# Shaping a minibinder against a phosphomevalonate dehydratase small subunit-like domain

Our target is a bacterial phosphomevalonate dehydratase small subunit-like domain-containing protein.

Here is the target's sequence: MITIQGKSFIQGSANGIALATSEPLSFWGGYDWKTGEIIDRRHPLSGMIAKDKILVIPFTRGSSTTTAVLLEAIRAKTAPKAIITTSTDFFFALASVVADELYKMPIPLIAVNKNEFEKIKTDDEVEIDEKGMITVTLKT

And here is the minibinder we start from: QPYDFDDEFAASLADLIEIAPALLSGEEIRELIKYLLRLLGLEPTPENIEEIARVAGYPDGEPPVYSGNATEEDFERFLRALRRFVRLVRQ

Here is the predicted structure of the unmutated complex.
Amino acid sequence: MITIQGKSFIQGSANGIALATSEPLSFWGGYDWKTGEIIDRRHPLSGMIAKDKILVIPFTRGSSTTTAVLLEAIRAKTAPKAIITTSTDFFFALASVVADELYKMPIPLIAVNKNEFEKIKTDDEVEIDEKGMITVTLKT
Amino acid sequence: QPYDFDDEFAASLADLIEIAPALLSGEEIRELIKYLLRLLGLEPTPENIEEIARVAGYPDGEPPVYSGNATEEDFERFLRALRRFVRLVRQ
């Protein structure tokens, strides 16, 4: 078990299994909002279902199209439970704020530094608290 | 004239777009404005985009200068302004 202090840029708590990669994801064309499947066939997480997982990616590739896809996934209940990144991501934050204000369905967004980011692996159990403390129970 | 905003909407737009150049390039600000228009139920036509910019305090549709010097405080201020805007749209 390890602990990581992140910076919550959208506060909230979440528990889930990590899907982690160092490769950015384009939500436009790479995330199926209807199912929560990562559908970019060249992406390391291709074919995995991110619904209800803790998605761990450094940042998104995209802009307002990322916001649109993530918001649709939140509305469809197919979004990740939370997203951990290496920097504050404006377009993820935009989606979560809109979802919070319109539907009371925010998702927590936490930025961690690169060294801490690399400690989280796919299939690890992850707990995120309201203050951005991340507890990782290693499965590998 | 495209959309006629009341004073409260105009003020919230101005606050939001005043902060945006610290975080976003001019192209990204245009994308933000398109998204804000969609929240208002409006088509993101060039005319509507220019009107939003004018209401927000950018006379003659001039884009803001991208500073690139965003701080964590700038990001937090932006999120607060965004929440205020979305709450007004919800009403």

Every structure and every shift in binding we discuss is a computer prediction, not a laboratory measurement.

## Binder helix 4 and the surrounding scaffold

We begin by changing R to D at position 83, in the binder's helix 4. The arginine rests against target V97 and E101 and forms salt bridges with D100 and E101. If we make this change, the binder is predicted to bind worse, so the starting design remains our baseline. The variant cannot be placed reliably on the target. Presumably, reversing the charge beside those acidic residues turns attraction into repulsion.

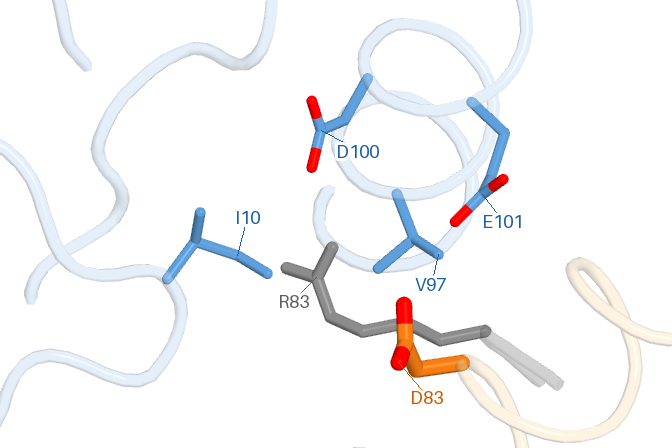
R to D at binder position 83, with the old side chain in gray, the new one in orange, and target I10, V97, D100 and E101 in blue. Only one of the repeated predictions is pictured each time, with dashes for its possible hydrogen bonds; the description keeps to bonds found in a majority of the models.

Next is A to L at position 53, in helix 3, where the alanine has no lasting contact with the target. This change likely favors complex formation, and we carry it forward. The leucine makes no lasting contact either, although binder L32 now reaches target L94. The effect may pass through the binder's own packing, but the contacts do not settle that.

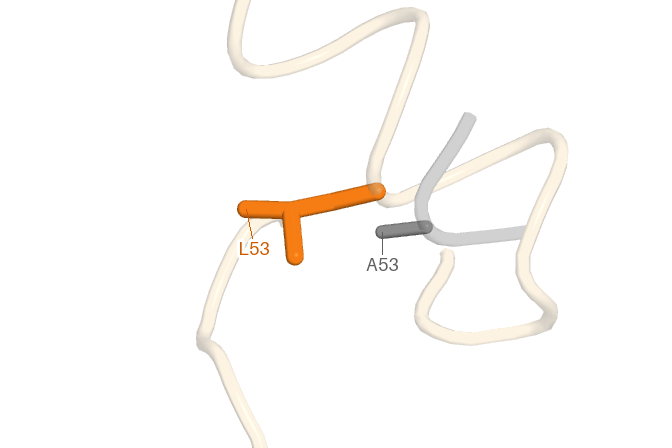
A to L at binder position 53, with no target residue near enough to draw.

Back in helix 4, take L to G at position 82, where the leucine sits against target L94 and V97. It would seem that this leaves predicted affinity far lower, so we keep the leucine. No dependable bound structure emerges. Glycine removes a nonpolar side chain and tends to destabilize helices, and either could contribute.

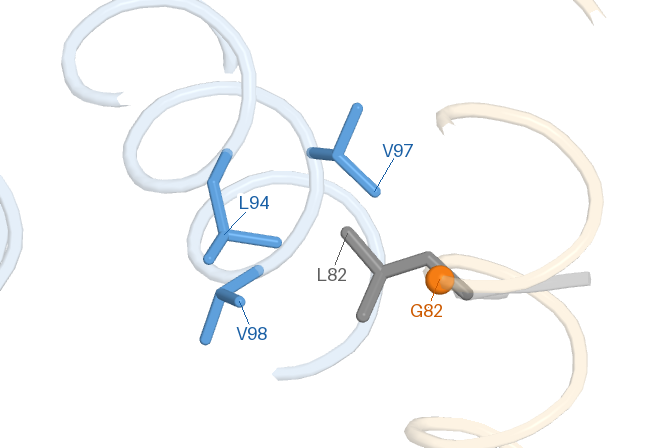
L to G at binder position 82, with target L94, V97 and V98.

A turn away, we try L to I at position 79. This leucine only grazes target F9, I10 and V97. The model suggests that affinity stays about where it was, and the baseline stands. Isoleucine does settle against V97, but exchanging nonpolar side chains of equal size probably buries little extra surface.

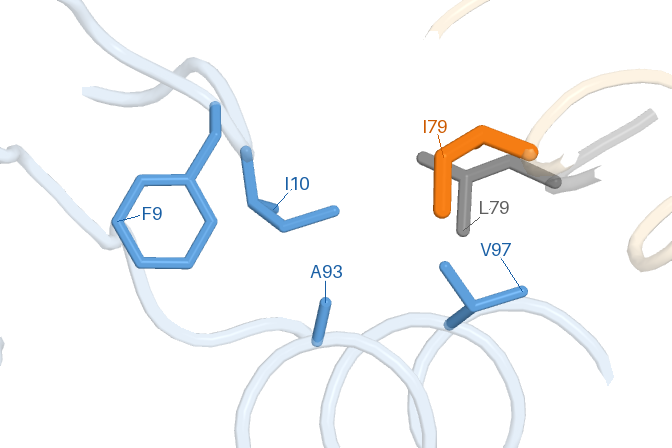
L to I at binder position 79, with target F9, I10, A93 and V97.

What about V to L at position 86? The valine touches target E101 and L102. When we assess binding, this variant is predicted to bind about as strongly as the baseline, so valine stays. Leucine keeps E101 and reaches V97 and V98 while letting go of L102, a trade that seems to come out even.

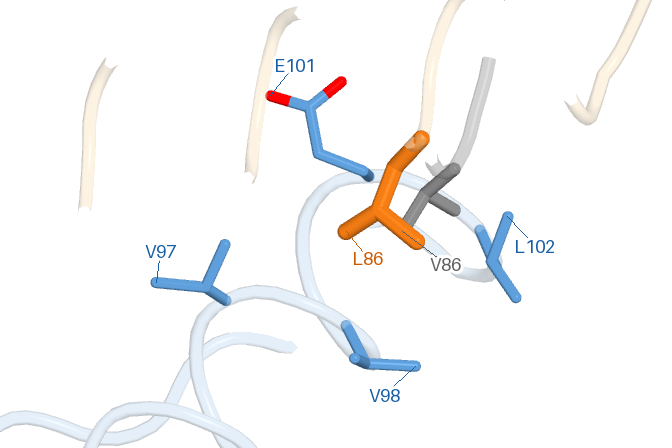
V to L at binder position 86, beside target V97, V98, E101 and L102.

Now consider F to I at position 75, whose ring lies against target F9, T88, F90 and A93. We expect this variant to bind less avidly than the baseline, and we leave it behind. Of those partners, isoleucine retains only F90. Elsewhere, binder E31 picks up target F91, but that apparently cannot make up for the surface the broad ring covers.

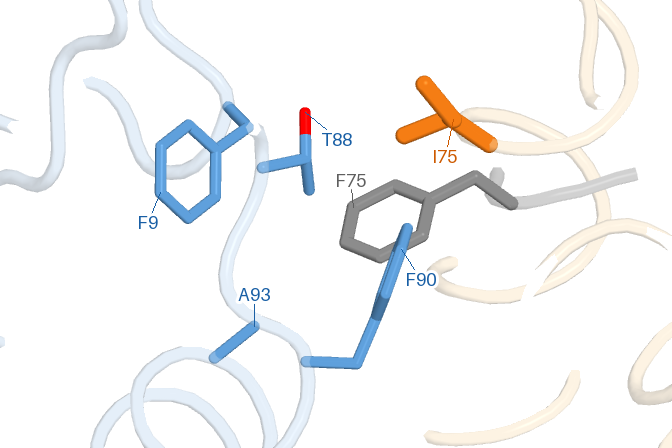
F to I at binder position 75, among target F9, T88, F90 and A93.

At the tip of the chain, we have Q to E at position 1, a loop residue with no regular partner on the target. If this change is made, the binder is predicted to bind about equally well, and we keep the glutamine. Glutamate finds no partner either, so its charge is probably too remote to matter.

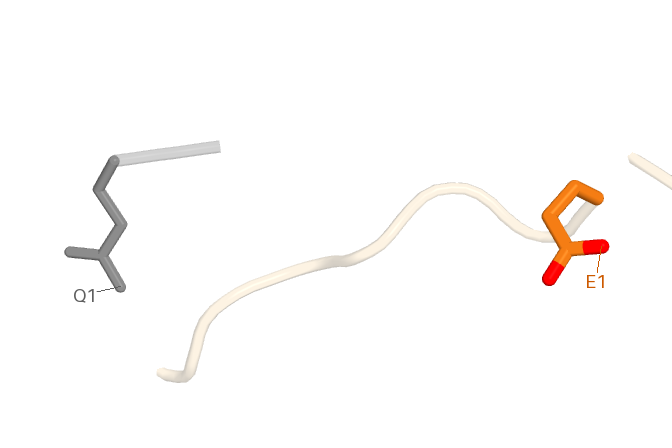
Q to E at binder position 1, with the old binder overlaid on the new pose and no target residue close enough to show.

We return to helix 4 for V to Y at position 86, again replacing the valine that touches target E101 and L102. This change is predicted to strongly disfavor complex formation, and the baseline holds. We get no trustworthy arrangement of the complex to inspect. Since leucine is tolerated here, I would infer that the site allows modest growth but cannot fit tyrosine's long, rigid ring and its hydroxyl.

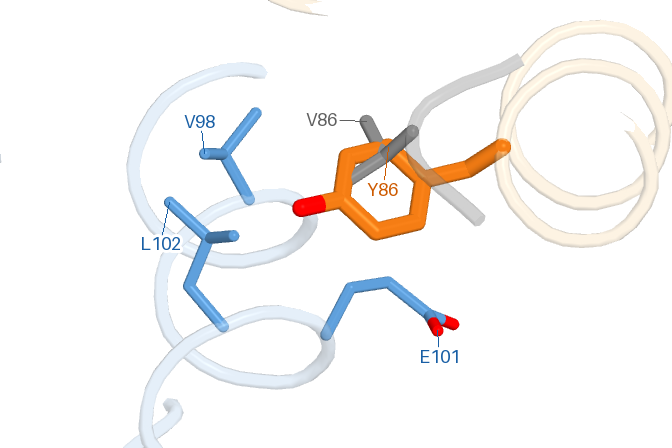
V to Y at binder position 86, beside target V98, E101 and L102.

## Binder helix 2 and the rim of the interface

Let's cross to helix 2 for Y to F at position 35. The tyrosine contacts target T67, L94 and V98. It would seem that this leaves predicted affinity higher, so F35 joins L53 in the baseline. Phenylalanine keeps those partners and adds target L71, while binder E31 gains contact with target F91. Without its hydroxyl, the ring probably sits more comfortably on this largely nonpolar surface.

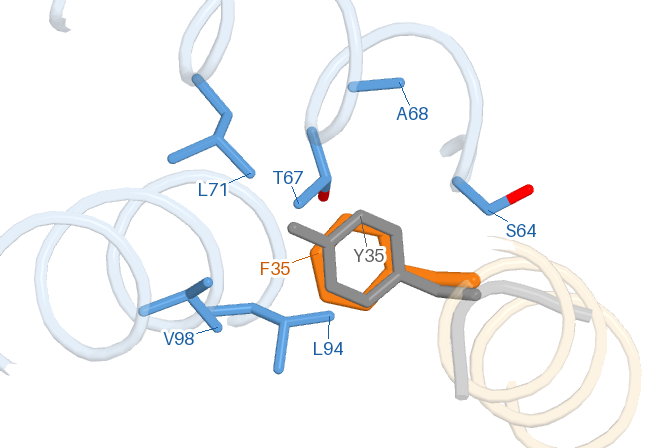
Y to F at binder position 35, with target S64, T67, A68, L71, L94 and V98.

On the same helix comes L to R at position 32, where the leucine leans on target F90 and L94. The model suggests that affinity ends up far lower than before, so leucine stays. No reliable binding mode is found. A likely reason is that arginine brings a long, charged side chain into an oily patch with little to compensate for the water it must shed.

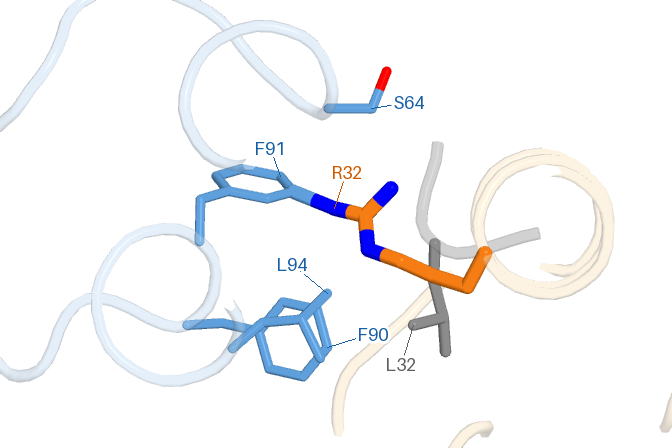
L to R at binder position 32, with target S64, F90, F91 and L94.

Over on helix 4, we try E to D at position 72. In the current baseline, the glutamate only brushes target K7. Assessed for binding, the variant is computed to hold on about as strongly as the baseline, and we do not adopt it. Aspartate does form a salt bridge with K7. Such a pair may be worth little at the rim, where water competes for both charges.

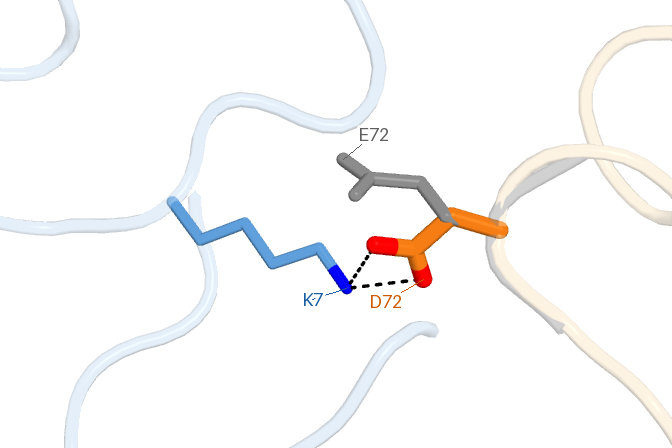
E to D at binder position 72, next to target K7.

Now to a binder loop, for L to E at position 24. The leucine rests on target F90. This variant is expected to bind less avidly than the baseline, which we keep. Glutamate has no stable contact with the target; binder L23 meets F90 instead, and binder L79 loses its contact with target V97. A carboxylate seems a poor partner for the F90 ring, even with a neighboring leucine stepping in.

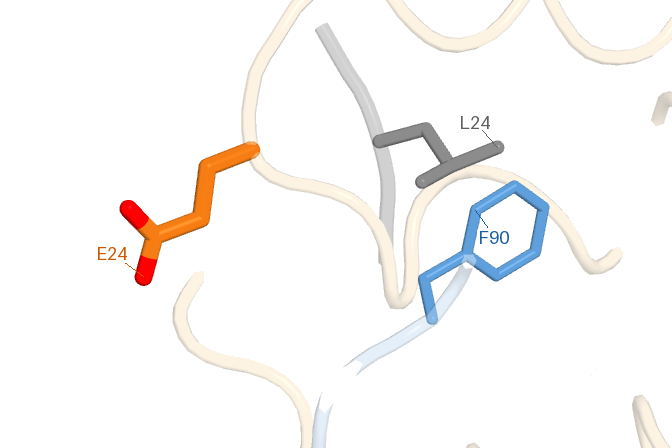
L to E at binder position 24, next to target F90.

## The patch around target F90 and L94

Here is L to F at position 79, where the baseline leucine now lies against target V97. If we make this change, the binder is predicted to bind better, and F79 enters the baseline. The ring keeps V97 and extends to target F90, A93 and L94, while binder E31 gains packing against target S64. Recall that isoleucine makes little difference here. Phenylalanine probably fills space that neither smaller side chain spans.

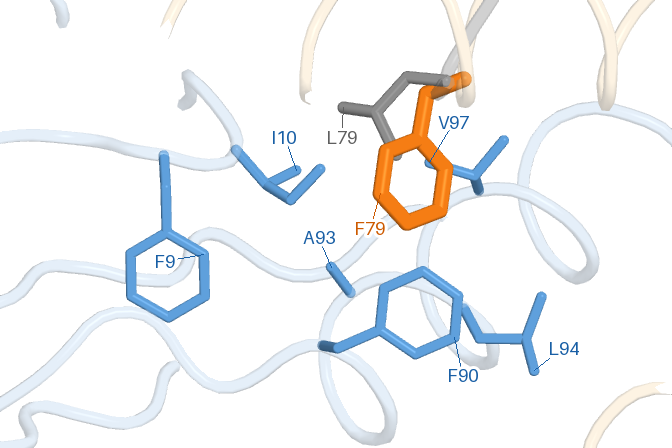
L to F at binder position 79, among target F9, I10, F90, A93, L94 and V97.

Then we have L to E at position 32, whose leucine touches target L94 in this baseline. The prediction is that this strongly disfavors complex formation, so we set it aside. Glutamate makes no persistent contact, and packing is also lost between binder E31 and target S64, and between binder E72 and target K7. With arginine and glutamate both faring so poorly, the problem appears to be charge of either sign in a nonpolar site.

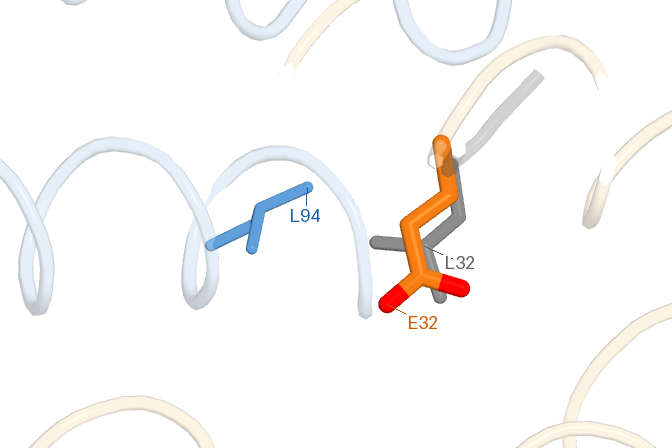
L to E at binder position 32, next to target L94.

In the loop, consider L to D at position 24, again replacing the leucine on target F90. It would seem that this leaves predicted affinity much lower, and the baseline is unchanged. Aspartate does not engage the target, and binder F75 loses target A93, although binder F78 gains target L94. As with glutamate, losing the nonpolar cover on F90 is the likely cost. The drop is larger here, but the baselines differ, so we cannot simply blame the shorter side chain.

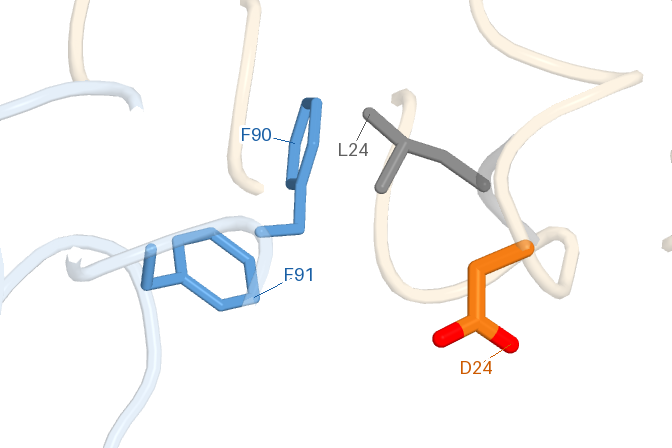
L to D at binder position 24, near target F90 and F91.

Now take F to E at position 79, where the ring spans target F90, A93, L94 and V97. The model suggests that this leaves affinity lower than before, so phenylalanine stays. Glutamate holds only V97, and binder E31, E72 and F75 lose their packing against target S64, K7 and F9, respectively. This fits the idea that position 79 benefits from a large nonpolar side chain, which may also help seat the surrounding interface.

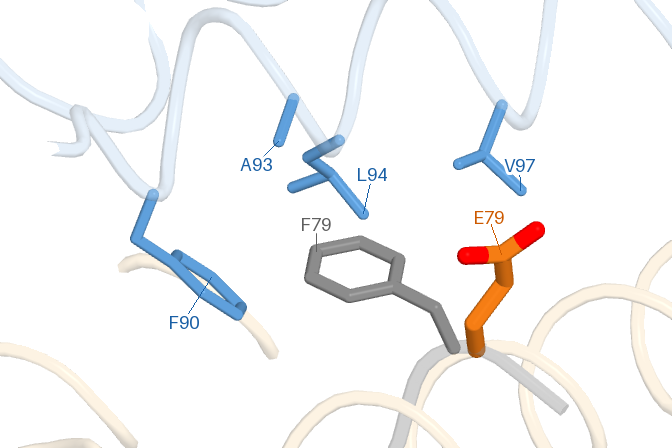
F to E at binder position 79, with target F90, A93, L94 and V97.

## The interface as a whole

Our best design combines A to L at position 53, Y to F at position 35 and L to F at position 79. It is predicted to bind far better than the starting design, and its interface is modelled with confidence.

Here is its sequence: QPYDFDDEFAASLADLIEIAPALLSGEEIRELIKFLLRLLGLEPTPENIEEILRVAGYPDGEPPVYSGNATEEDFERFFRALRRFVRLVRQ

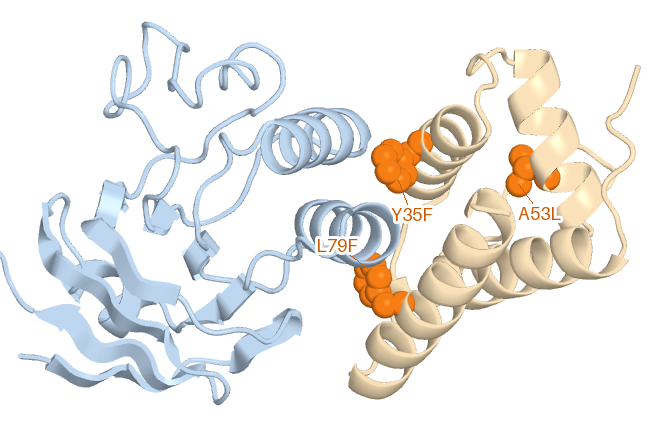
The whole final complex, with the target in pale blue, the binder in pale orange, and the side chains that differ from the start as orange spheres.

So what does this target want from a binder? Above all, the predictions favor nonpolar coverage of target F90, A93, L94, V97 and V98. They favor phenylalanine at binder positions 35, 75 and 79, and leucine at 24, 32 and 82. At 86, a moderate side chain such as valine or leucine is enough. Away from the interface, they prefer leucine to alanine at 53, for reasons that remain unclear.

Around that nonpolar center, they favor keeping binder R83 opposite target D100 and E101, while either acidic residue serves at binder position 72, near target K7. Binder E31 also hydrogen bonds to target S63 and S64, and binder R87 pairs with target E101, though no variant tests either position.

And what should we avoid? The predictions argue against charge of either sign at binder position 32, acidic residues at 24, 79 and 83, trimming 75 to isoleucine or 82 to glycine, and enlarging 86 to tyrosine.